The target is a Methanobacterium nucleic acid binding OB-fold protein of the tRNA/helicase type, or possibly one domain of it: MVRRIQNNKNQGWEEVKDPEDSIWRPEAIGDEISGIYLCKETDVGIYHSNKYTLETDNGEVDVFGSAVLDKKFDDIPIGYEVKIIYQGEKPSKPPKKPFKLFQVFKRSVNPD

The starting binder is a nanobody: QVQLVESGGGLVQAGGSLRLSCAASGIPFSPLSLAWYRQDPGKQRALVARISRKGTTNYDDSVKGRFTISRDNAKNTVHLQMNSLKPEDTAVYYCNAYDLKLREHYWGQGTQVTVSS

A model of the two together, with the target as the first chain:
């Protein structure tokens, strides 16, 4: 009886995967993300949005901007701790679509 | 117990170079977000450069193209290569480590960089 070696078709190689979905997509009121504000990228994608990158315990996560978030991030220096909490959607006058609301906190890295 | 120890500061003439080093102990190094800050008299510490756990870097506009932050996880060190130094780069430079899980910052003692004209 011939012994088969079938335990590992990759022959000791292990695929290194990126940490998942790198975009924060809040769904429920109270959903939050926090981390170190690493960088801002402008003119991103087909909507020409700002993209804010936070370093979190679960990896680097992107937050796409909006009229609400962009104004709040204007007051946050890179390197600060940031916490963003989804507050739901606010209706608009038709035909405008509802827009997302956020509460945003910042904390300085300086010793008190 | 957690210690960050800076070295490599000193006096240098304008246009010269320095390499700052920061050695970390008492904490696992690879999970840390690392940075160099500077402090001018009477002011709060300001970010100079940051390097994430994955190696993503960010720099203050005043030092882009002149300073390079790097990390060596095998040696538990973070470095700041400072080239083309200007008198306005004179400050105390601090190593900073941020534990993303505990949400805690750790600081070194600071190292003086003085750039003469």
């Amino acid at each position: 009886m011939v012994r088969r070696i079938q335990n590992n078709k990759n022959q000791g190689w292990e695929e290194v995967k990126d940490p998942e979905d790198s975009i924060w997509r809040p769904e429920a009121i109270g959903d939050e993300i926090s981390g170190i504000y690493l960088c801002k990228e402008t003119d991103v994608g087909i909507y020409h949005s700002n993209k804010y990158t936070l370093e979190t315990d679960n990896g680097e996560v992107d937050v796409f901007g909006s009229a609400v978030l962009d104004k709040k991030f204007d007051d946050i220096p890179i390197g600060y701790e940031v916490k963003i909490i989804y507050q739901g959607e606010k209706p608009s006058k038709p035909p405008k679509k509802p827009f997302k609301l956020f509460q945003v906190f910042k904390r300085s890295v300086n010793p008190d | 117990q957690v210690q960050l120890v800076e070295s490599g500061g000193g006096l240098v003439q304008a246009g010269g170079s320095l390499r700052l080093s920061c050695a970390a102990s008492g904490i696992p190094f690879s999970p840390l977000s690392l940075a160099w800050y500077r402090q001018d008299p009477g002011k709060q510490r300001a970010l100079v450069a940051r390097i994430s756990r994955k190696g993503t870097t960010n720099y203050d506009d005043s030092v882009k193209g002149r300073f390079t932050i790097s990390r060596d996880n095998a040696k538990n060190t973070v470095h700041l290569q400072m080239n083309s130094l200007k008198p306005e780069d004179t400050a105390v430079y601090y190593c900073n480590a941020y534990d993303l899980k505990l949400r805690e910052h750790y600081w070194g003692q600071g190292t003086q960089v003085t750039v003469s004209s």

Numbering is sequential along each chain, not an antibody scheme. The target site combines hydrophobic I36, L38, I78 and V109 with acidic E55, D57, E60 and E81. Nothing here rests on experiment: structures and binding outcomes alike are predictions.

## Candidate 1

With R53Q and H105N, predicted association with the target improves. In CDR2, Q53 keeps the backbone hydrogen bond to target E55 but gives up arginine's contacts with target D57, salt bridge included. In CDR3, N105 still packs against target V109 and adds a hydrogen bond to its backbone, which may compensate. Both replacements are carried forward.

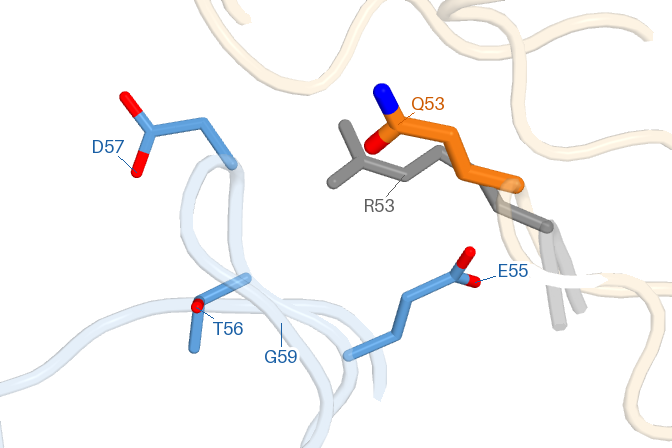
R53Q beside target E55 and D57, with the old side chain gray, the new one orange and target residues blue. Only one of the repeated predictions is pictured each time, with dashes for its possible hydrogen bonds; the discussion ignores those that don't recur across predictions.

## Candidate 2

R50Y, Q53F and R103L sharply diminish predicted affinity relative to the best design so far. Y50 keeps target L38 but loses I36, F53 only grazes the target, and L103 cannot replace arginine's hydrogen bond to target S34. Binder S33 and S52 also lose their bonds to target E55 and E60, suggesting a disrupted polar network.

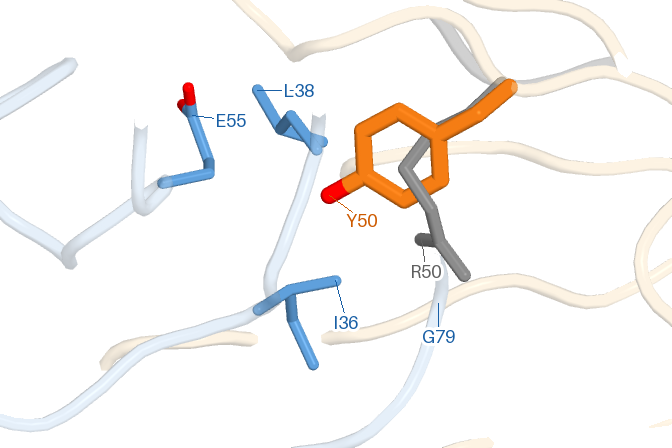
R50Y with target I36 and L38.

## Candidate 3

After K54Y and Y98D, the binder is predicted to bind much more loosely. Y54 gains contacts with target G59 and E60. In CDR3, however, D98 loses tyrosine's packing and hydrogen bond with target E81, and a carboxylate near that glutamate is plausibly repulsive.

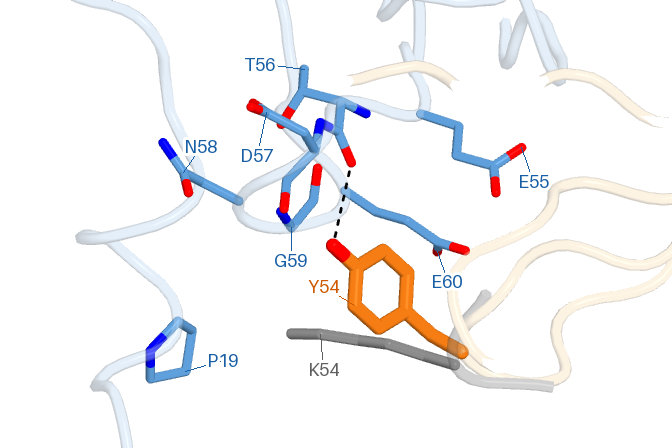
K54Y with target G59 and E60.

## Candidate 4

With K54Y and N105R, the modelled binder holds the target far less firmly. Y54 makes the same new contacts, while R105 shifts its hydrogen bond from the backbone of target V109 to that of G79. The contacts do not explain the drop; K54Y, shared with the previous candidate, is suspect but never tested alone.

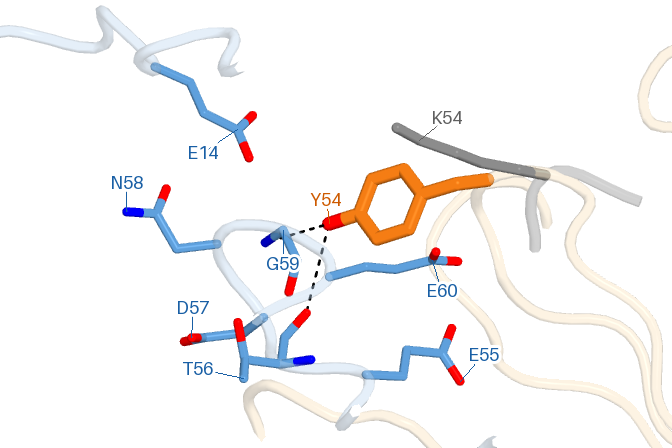
K54Y with target E55, G59 and E60.

## Candidate 5

The T56S, N58K variant is a weaker predicted binder than the best design so far. Binder S56 keeps the hydrogen bond to target E60, and K58 packs on target L38 and C39. Losing a methyl group, or setting a charge against nonpolar residues, may outweigh the added contact.

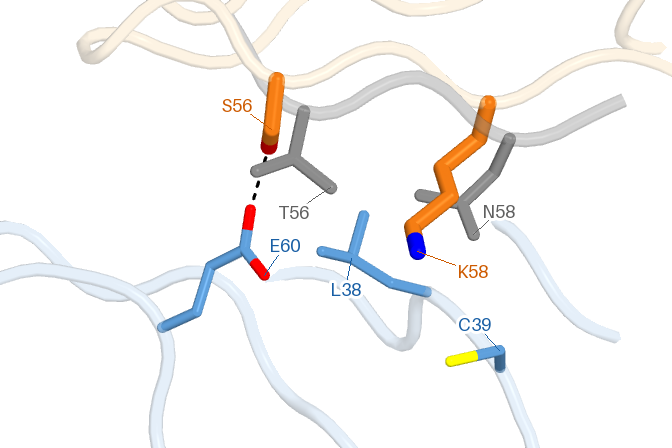
N58K and T56S with target L38, C39 and E60.

## Candidate 6

After S52D and L100I, predicted affinity is far lower, and the complex cannot be modelled with confidence. Binder S52 had hydrogen-bonded to target E60 and packed on E55, so aspartate would probably face two like charges. Isoleucine's branching might also disturb the fit L100 had against target E55, T56 and D57.

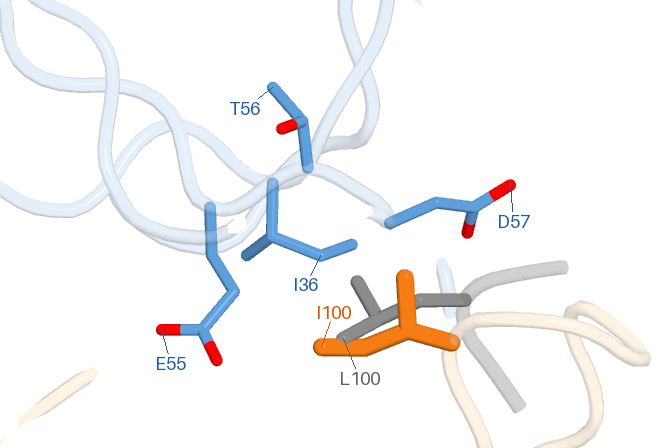
L100I with target E55, T56 and D57.

## Candidate 7

With K54R, Y98L and R103K, predicted association roughly holds, and the best design so far stands. R54 remains peripheral, and K103 loses the bond to target S34. L98 gives up target E81 but packs on I36 and V109, so hydrophobic contact may substitute for the lost hydrogen bonds.

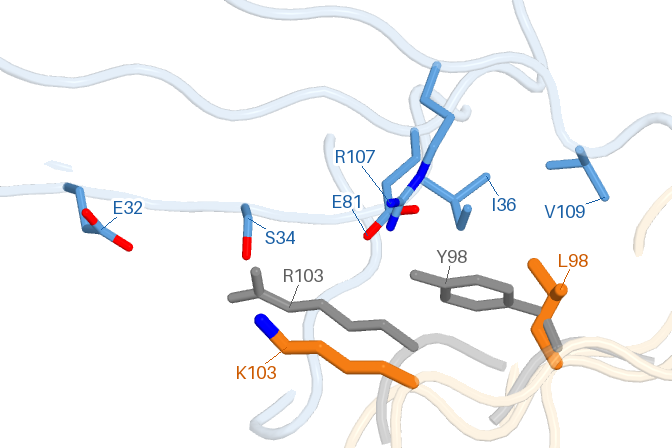
Y98L and R103K with target S34, I36, E81 and V109.

## Candidate 8

K54N, N58K and L100K greatly diminish predicted affinity and leave no reliable pose. Binder K54 and N58 had made only glancing contacts, whereas L100 packed against target E55, T56 and D57. Acidic neighbors might seem to invite lysine, but this combination offers no support for that idea.

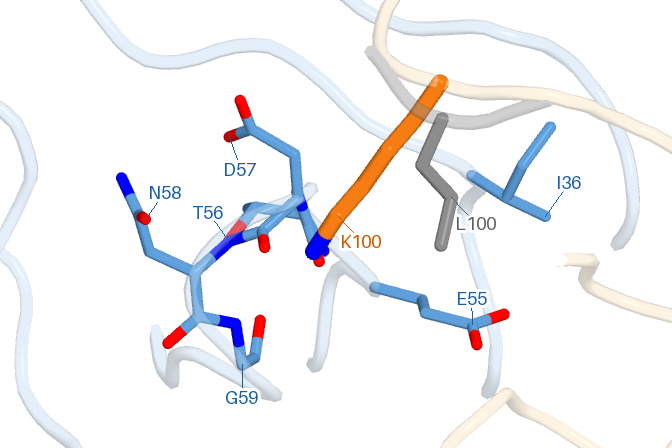
L100K laid onto the earlier design's pose, with target E55, T56 and D57.

## Candidate 9

After S33T alone, the binder is predicted to bind much more loosely. This CDR1 threonine keeps serine's hydrogen bond to target E55 and adds packing against it. The contacts do not account for the loss, though the extra methyl may fit poorly among its present neighbors.

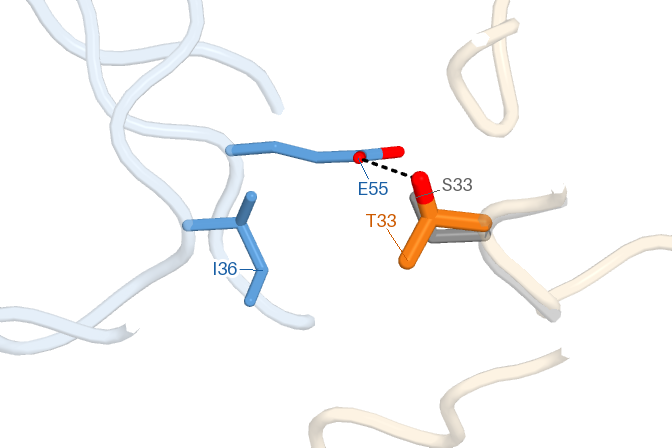
S33T with target I36 and E55.

## Candidate 10

With S52A and L100G, the modelled grip on the target is far weaker. A52 still packs on target E55 but has no hydroxyl for E60. G100 merely brushes target D57, where leucine covered E55 through D57. Either loss could be costly.

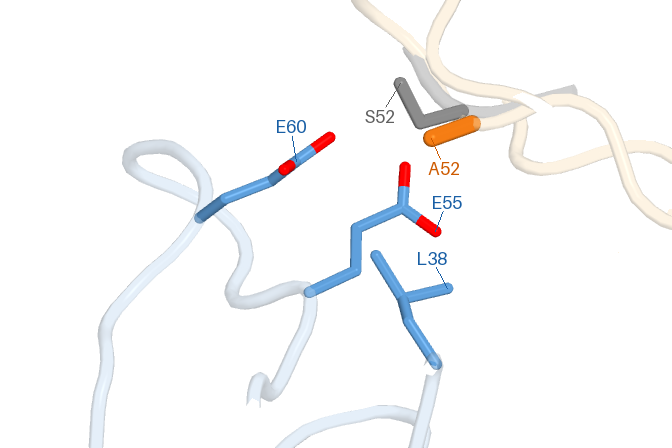
S52A with target L38, E55 and E60.

## Candidate 11

The T56R, Y98N, L100Q variant is a weaker predicted binder than the best design so far. Binder R56 forms a salt bridge with target E60, and N98 and Q100 both hydrogen-bond to target E81. Packing by position 98 on target E81 and by position 100 on E55 disappears, and the polar bonds may not repay it.

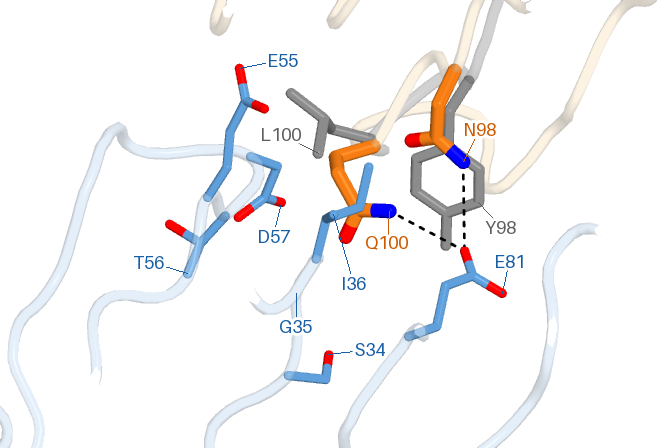
L100Q and Y98N with target I36, E55, D57 and E81.

## Candidate 12

After T57A and R103Y, predicted affinity is about the same, and neither is kept. Binder position 57 makes no lasting contact with either side chain. Y103 preserves the hydrogen bond to target S34, which suggests that no positive charge is needed there.

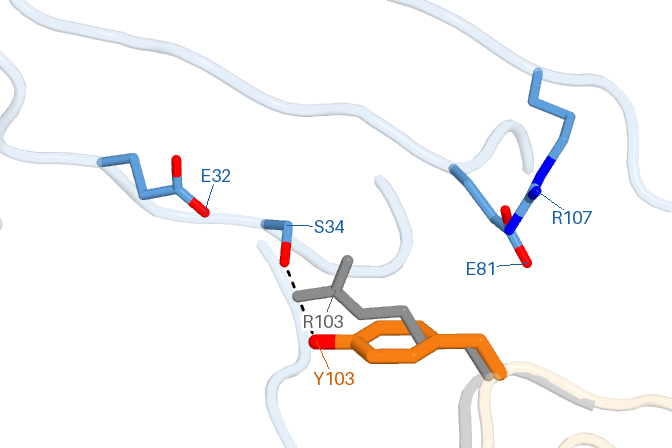
R103Y with target S34 and E81.

## Candidate 13

With R50I, L100Q and K101R, predicted association stays roughly level, so the best design so far remains. I50 keeps target L38 but loses I36, and R101, like lysine, only skims target D57. Q100 retains leucine's packing partners and hydrogen-bonds to the backbone of target E55, so a neutral polar chain apparently can serve.

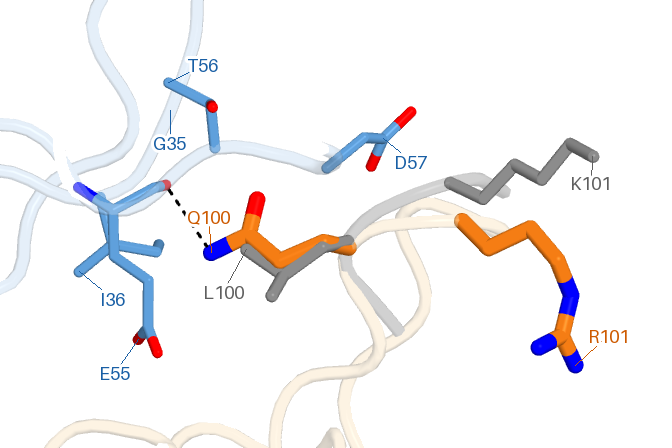
L100Q and K101R with target E55, T56 and D57.

## Candidate 14

L32I improves predicted affinity over the best design so far and is carried forward. Leucine made no steady contact, and isoleucine scarcely reaches target E55. Yet binder P31 now packs on target D57, and binder S52 on target L38. The benefit is probably indirect, through the shape of CDR1.

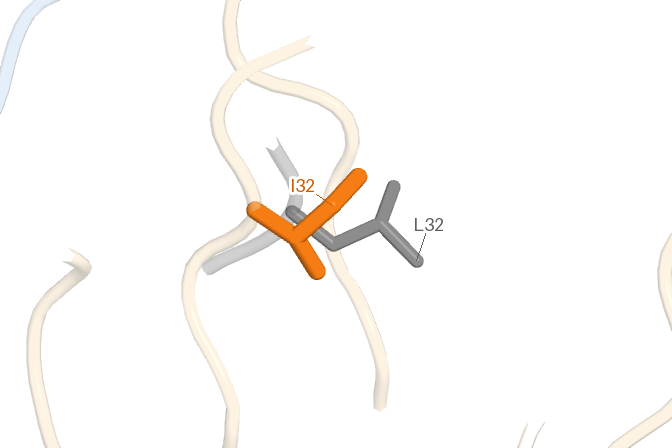
L32I, with no target residue close enough to draw.

## Candidate 15

After S33T, R50V and N105H, the binder is predicted to bind tighter, and all three are kept. T33 hydrogen-bonds to target E55 and takes up packing on I36, which position 50 relinquishes while keeping L38. The restored H105 packs on target V109, and binder N58 gains target I78. S33T fared badly alone, so perhaps the smaller V50, or the earlier L32I, makes room for it.

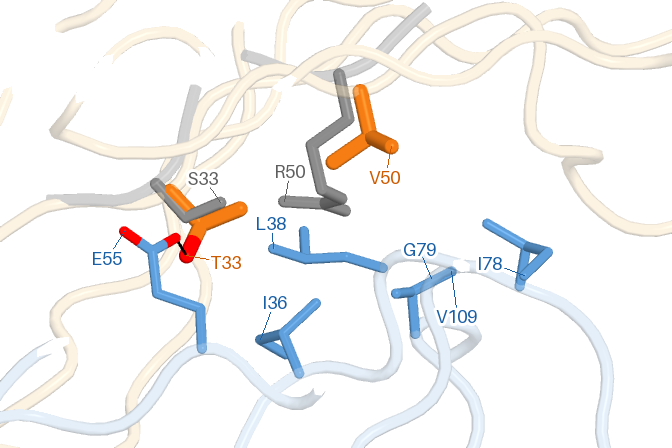
R50V and S33T with target I36, L38 and E55.

## Candidate 16

With T33G, the modelled binder holds the target less firmly, and threonine stays. Glycine loses both the hydrogen bond to target E55 and the packing on I36, supporting a direct role for T33 in this setting.

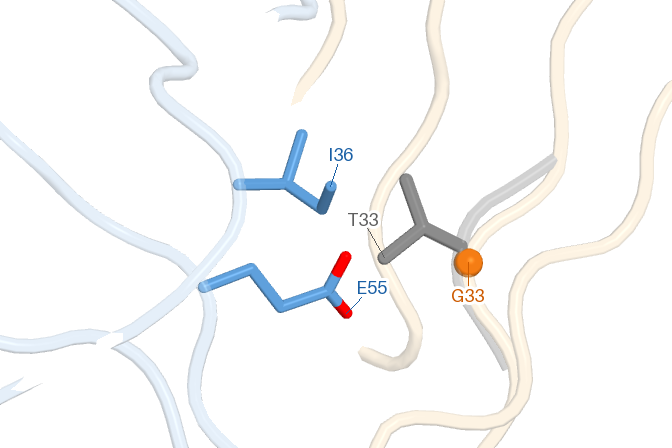
T33G with target I36 and E55.

## What this target wants

The best design overall is candidate 15, carrying L32I, S33T, R50V and R53Q. Its modelled interface is confident, and its predicted binding is far better than the start's.

Its sequence is: QVQLVESGGGLVQAGGSLRLSCAASGIPFSPITLAWYRQDPGKQRALVAVISQKGTTNYDDSVKGRFTISRDNAKNTVHLQMNSLKPEDTAVYYCNAYDLKLREHYWGQGTQVTVSS

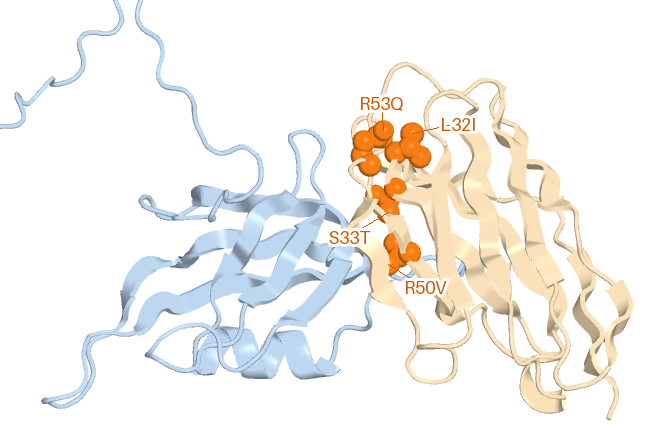
The final complex, with the target pale blue, the binder pale orange and side chains that differ from the start as orange spheres.

The predictions favor small hydroxyl side chains facing the acidic patch: binder T33 to target E55, and binder S52 and T56 to target E60, where K54 adds a salt bridge. Threonine at 33 is favored only in the company of I32, V50 and H105. Glutamine serves at binder 53, which bonds through its backbone.

They also favor nonpolar cover: binder V50 on target L38, Y98 on target I36 and E81, and L100 along target E55 to D57. Leucine at 98 and glutamine at 100 appear tolerable in some combinations, and arginine or tyrosine at 103 can bond to target S34. Binder H105 and framework Y37 and W107 surround target V109, while framework L47 meets target I78, and Q44 and R45 meet target N110.

The predictions argue against glycine at binder 33 and, on evidence from combined replacements only, against acids at 52 or 98, stripping the side chains at 52 and 100, tyrosine at 54 and lysine at 58. Additional contacts, even salt bridges, do not reliably improve predicted binding.